The starting design is a nanobody (VHH) that sits against the strands and neighbouring loops of a DUF2147 domain-containing protein from Fusobacteriaceae. All complexes here are computed models, and the outcomes are predictions rather than measurements.

Target sequence: MKTILLGMLLLGSVAYAKVEDVLGTWITEKADTGNQIIVEIYQAQNGKYNGRVLELTMPIYTEGEYQGKERMDLQNPNPQLKHRKLVGIDFVSNFDYNEGKDKFENGNIYSPINGKTYHSYMQLQKDGRLLVKGSIDKSGLIGKKQYWTRYKK

Starting nanobody: QVQLVESGGGLVQPGGSLRLSCAASGRSFSDYPMNWVRQPPGKGLEWVSGINDDGKYTTYADSVEGRFTIIRDNDKKMVYLQMTSLKTEDTAVYYCARTSVFSIEPEYEGQGTQVTVSS

Numbering runs sequentially along each chain, not by an antibody scheme. The binder's CDR3 loop makes most of the contact. Its Val101 and Phe102 lie on the target's strands, and its Ile104 rests against target residues including Ile37 and Leu56. Binder Arg98 and Glu105 form salt bridges with target Asp32 and Arg71, respectively. Outside CDR3, binder Tyr32, Pro33, Asn52 and Tyr57 line the target stretch from Leu141 to Lys144. Each step mutates the incumbent, the best design so far, and is carried forward only if it ranks better.

Step 1, p.Arg98Lys + p.Ser100Val, ranks level with the start. Binder Lys98 keeps the positive charge but not the salt bridge to target Asp32. Binder Ser100 only grazes target Ser111 and Ile113, whereas valine makes a backbone hydrogen bond to the first and packs against the second. The gain and loss may cancel.

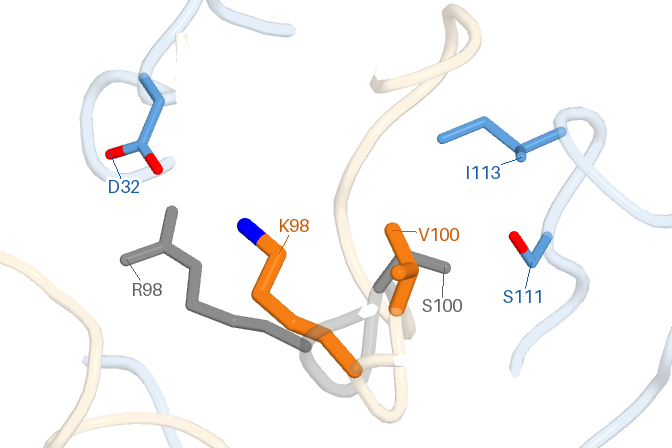
p.Arg98Lys + p.Ser100Val beside target Asp32, Ser111 and Ile113, with old side chains gray, new ones orange and target residues blue. Here and below, any dashes link polar atoms that lie close in one sampled model; the text goes by what most predictions agree on, which may be fewer bonds.

Step 2, p.Asn52His + p.Phe102Leu, ranks worse. In the incumbent, Asn52 touches target Ile142, and Phe102 fills a site that includes target Ile109, Val132 and Trp148. The variant has no reliable pose, so its contacts are unknown. Leucine may be too small for that site, but the histidine could also be responsible.

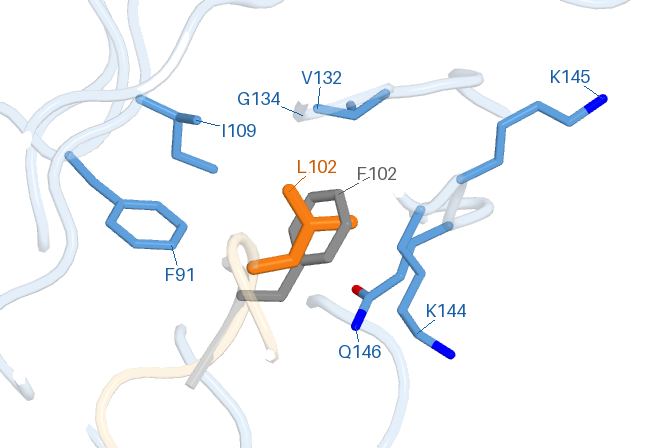
p.Phe102Leu among target Phe91, Ile109, Val132 and Gln146.

In step 3, p.Val101Phe ranks better and becomes the incumbent. Valine touches target Ile109, Tyr118 and Gly134. Phenylalanine keeps the latter two and extends to target Ser135, Ile136, Gly143 and Lys144. Glycines leave the backbone exposed, which probably suits a broad, flat ring. Binder Glu105 also gains a hydrogen bond to target Asn35.

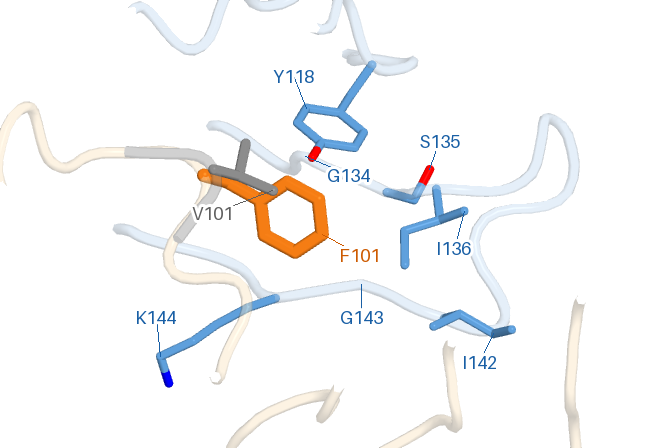
p.Val101Phe with target Tyr118, Gly134, Ile136 and Gly143.

With p.Pro33Ser, step 4 ranks worse. The binder's proline rests on target Ile142 and Gly143, while serine finds no lasting contact, suggesting that the rigid, nonpolar ring matters. Elsewhere the binder gains contacts with target Ile113 and Asp32 but loses the hydrogen bond to target Asn35.

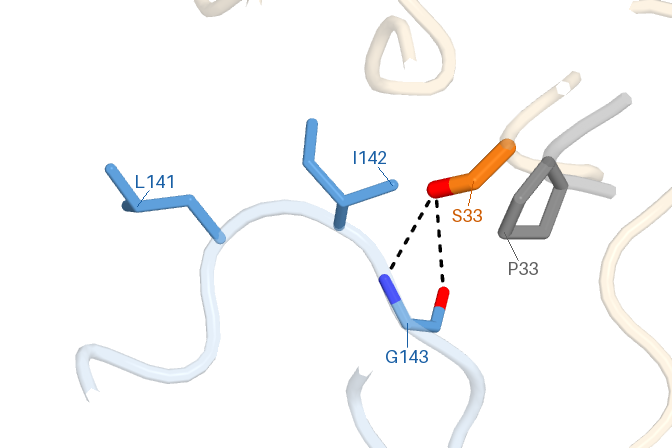
p.Pro33Ser next to target Leu141, Ile142 and Gly143.

Step 5 combines p.Phe101Val + p.Phe102Leu and ranks far worse. Both rings that cover the target's strands give way to smaller aliphatic groups, and the binder cannot be placed with confidence. Step 3 already favors phenylalanine at binder position 101, and shrinking its neighbour probably adds to the cost.

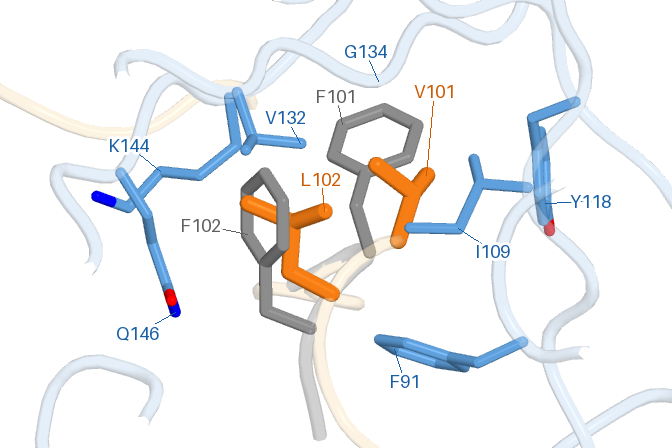
p.Phe101Val + p.Phe102Leu against target Ile109, Tyr118, Val132 and Gly134.

Step 6, p.Asp31Tyr + p.Ile51Trp, ranks worse. The original residues only brush target Lys144 and Ile142, respectively, and neither replacement holds a contact. The pose shifts, and binder Pro33 and Asn52 both come away from target Ile142. The added bulk may disturb how these neighbours sit.

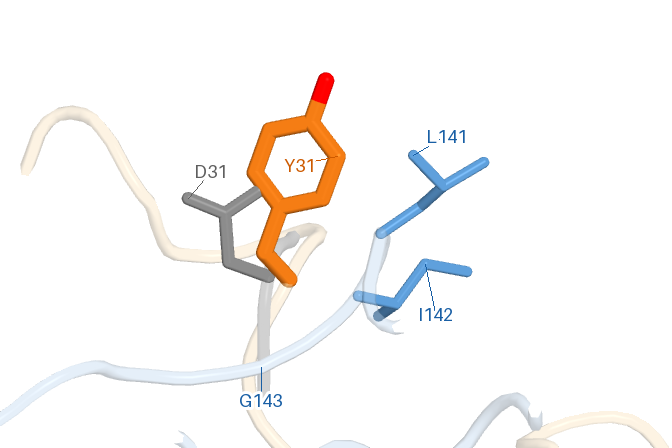
p.Asp31Tyr near target Leu141, Ile142 and Gly143, with the old binder laid onto the new pose.

At step 7, p.Asn52Tyr leaves the ranking about the same. Both residues touch target Ile142. Tyrosine also reaches target Ile136 and swaps a hydrogen bond to the backbone of target Leu141 for one to that of Gly143. As the pose shifts, binder Asp53 gains a salt bridge to target Lys144, but binder Tyr32 and Pro33 lose their packing. This looks like an even trade, and Asn52 stays.

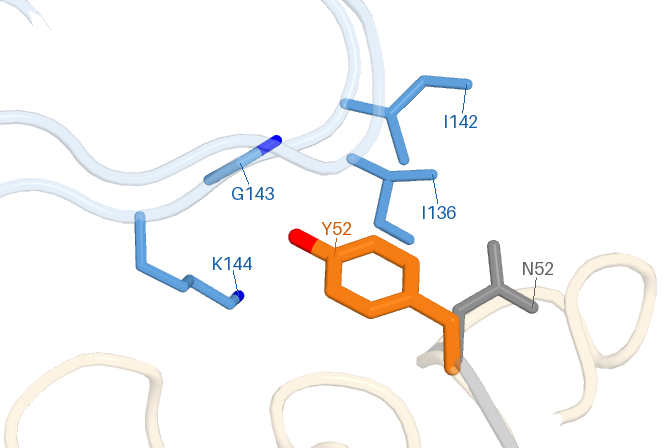
p.Asn52Tyr by target Ile136, Ile142, Gly143 and Lys144, with the old binder superposed on the new pose.

Step 8, p.Phe102Trp, roughly ties with the incumbent. Tryptophan retains target Ile109, Lys145, Gln146 and Trp148, giving up Val132 and Lys133 while adding Lys144. The site appears to accept a larger aromatic ring without rewarding it, and the binder keeps Phe102.

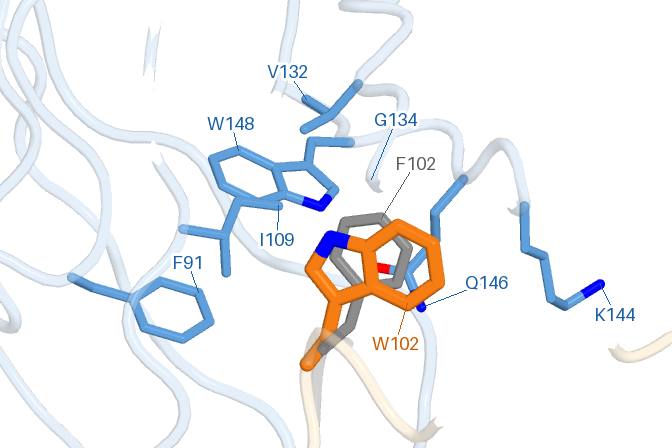
p.Phe102Trp amid target Ile109, Val132, Gln146 and Trp148.

Step 9 introduces p.Pro33Thr, which ranks worse. Like serine, threonine fails to maintain proline's packing on target Ile142 and Gly143, although binder Pro106 gains contact with target Ile113. An extra methyl group seems to be no substitute for proline's shape or backbone restraint.

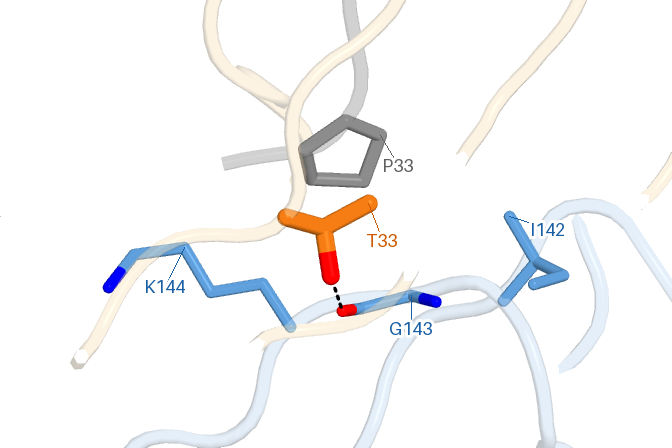
p.Pro33Thr alongside target Ile142, Gly143 and Lys144.

In step 10, p.Tyr32Asp ranks worse. The binder's tyrosine lies against target Lys144. Aspartate could in principle pair with that lysine, yet it makes no stable contact, and new contacts from binder Pro106 and Glu107 do not compensate. A ring along the lysine's hydrocarbon stem may be worth more here than an opposite charge.

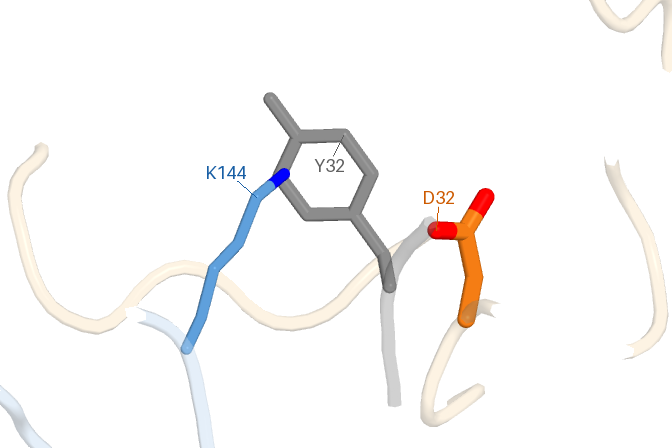
p.Tyr32Asp and target Lys144.

Step 11, p.Phe101Glu + p.Glu105Tyr, ranks far worse. One mutation puts a charge where the ring covers target Tyr118, Gly134 and Ile136. The other removes the carboxylate of a residue that hydrogen-bonds to target Thr33 and Asn35. Burying a charge is plausibly costly, but no dependable pose emerges and the effects cannot be separated.

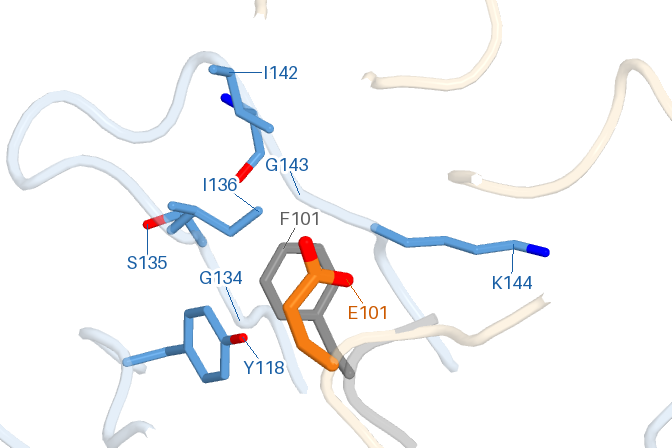
p.Phe101Glu facing target Tyr118, Gly134, Ile136 and Gly143.

The pair p.Tyr57Ile + p.Phe102Met ranks worse in step 12. It removes the binder's rings from target Leu141 and from the site around target Trp148, leaving the pose uncertain. Flexible methionine may fill that site less well than an aromatic residue, though neither mutation is tested alone.

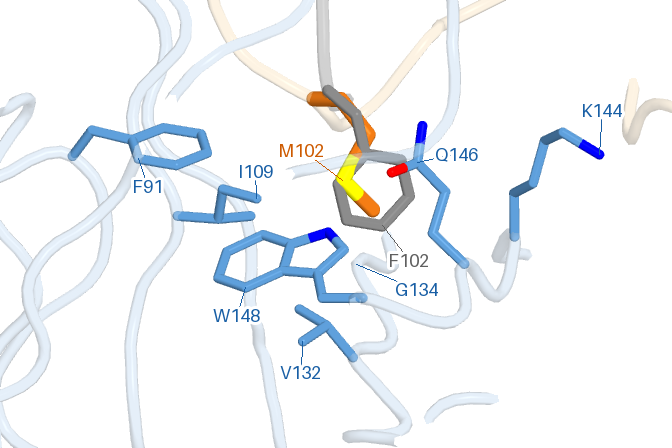
p.Phe102Met with target Ile109, Val132, Gln146 and Trp148.

Step 13, p.Tyr57Asn + p.Glu107Ile, ranks worse. Binder Asn57 still touches target Leu141, and binder Ile107 packs against target Ile113, which glutamate only skims. Binder Asn52 loses target Ile142, but other contacts form, so the contacts do not clearly explain the result.

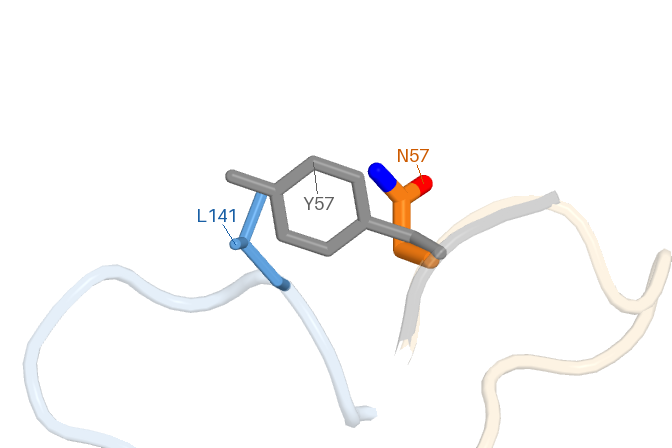
p.Tyr57Asn at target Leu141, with the old binder overlaid on the new pose.

With p.Phe102Leu + p.Pro106Leu, step 14 ranks far worse. No trustworthy pose is found. The incumbent's Pro106 scarcely meets target Ile113, so any contribution it makes may lie in shaping CDR3. Every variant with leucine at binder position 102 has ranked worse, though always with a second mutation present.

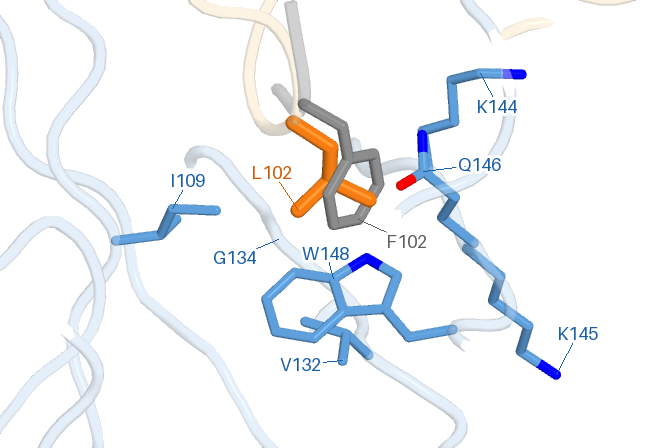
p.Phe102Leu beside target Ile109, Val132, Lys145 and Trp148.

Step 15, p.Thr99Glu + p.Ile104Tyr, ranks better, and both mutations are kept. Binder Tyr104 retains isoleucine's packing on target Asn35, Ile37, Leu56 and Arg71. It gives up target Leu86 and Pro112 but adds hydrogen bonds to Asn35 and the Met58 backbone. Binder position 99 loses target Tyr118, and binder Glu105 loses target Thr33. A ring bearing a hydroxyl plausibly suits this partly polar patch, although its effect is not isolated.

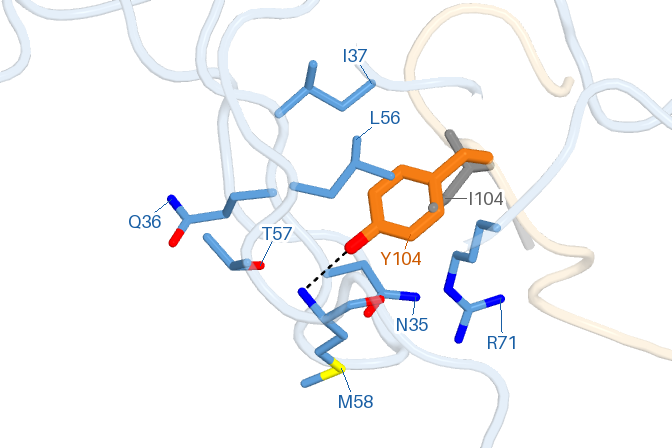
p.Ile104Tyr among target Asn35, Ile37, Leu56, Met58 and Arg71.

In step 16, p.Glu99Ile + p.Glu105Asp ranks better and replaces the incumbent. Binder Glu99 has no settled partner, whereas isoleucine packs against target Ile136. The shorter binder Asp105 gives up the salt bridge to target Arg71, keeps a hydrogen bond to target Asn35 and restores one to Thr33. Binder Tyr104 also gains a hydrogen bond to the backbone of target Gln36. The nonpolar contact, the polar network or both may account for the gain.

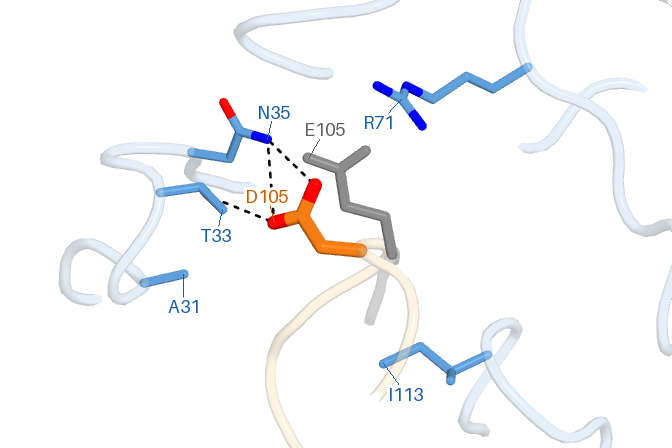
p.Glu105Asp near target Thr33, Asn35 and Arg71.

The step 16 design is the best overall. It carries p.Thr99Ile + p.Val101Phe + p.Ile104Tyr + p.Glu105Asp and ranks far better than the start, with moderate confidence in its predicted interface.

Final nanobody: QVQLVESGGGLVQPGGSLRLSCAASGRSFSDYPMNWVRQPPGKGLEWVSGINDDGKYTTYADSVEGRFTIIRDNDKKMVYLQMTSLKTEDTAVYYCARISFFSYDPEYEGQGTQVTVSS

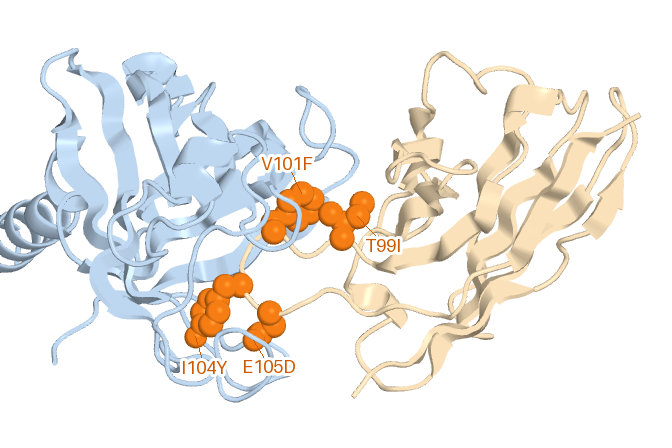
The whole final complex, with the target pale blue, the binder pale orange and side chains that differ from the start as orange spheres.

Against this target, the predictions favor an aromatic CDR3. Binder position 101 prefers phenylalanine over the target's Gly134 and Gly143, and position 102 takes phenylalanine or tryptophan beside target Ile109 and Trp148. On evidence from paired mutations only, they also favor binder Tyr104 for combined packing and hydrogen bonding, nonpolar Ile99 against target Ile136, and a short acid at 105 facing target Thr33 and Asn35. Around this core, the binder does best keeping Tyr32 and Pro33, and probably Tyr57, along the target's Leu141 to Lys144 stretch. The changes to avoid are small polar residues at binder positions 32 and 33 and valine at 101. Less certainly, the same goes for a negative charge at 101, leucine or methionine at 102, and added bulk at 31 and 51 together.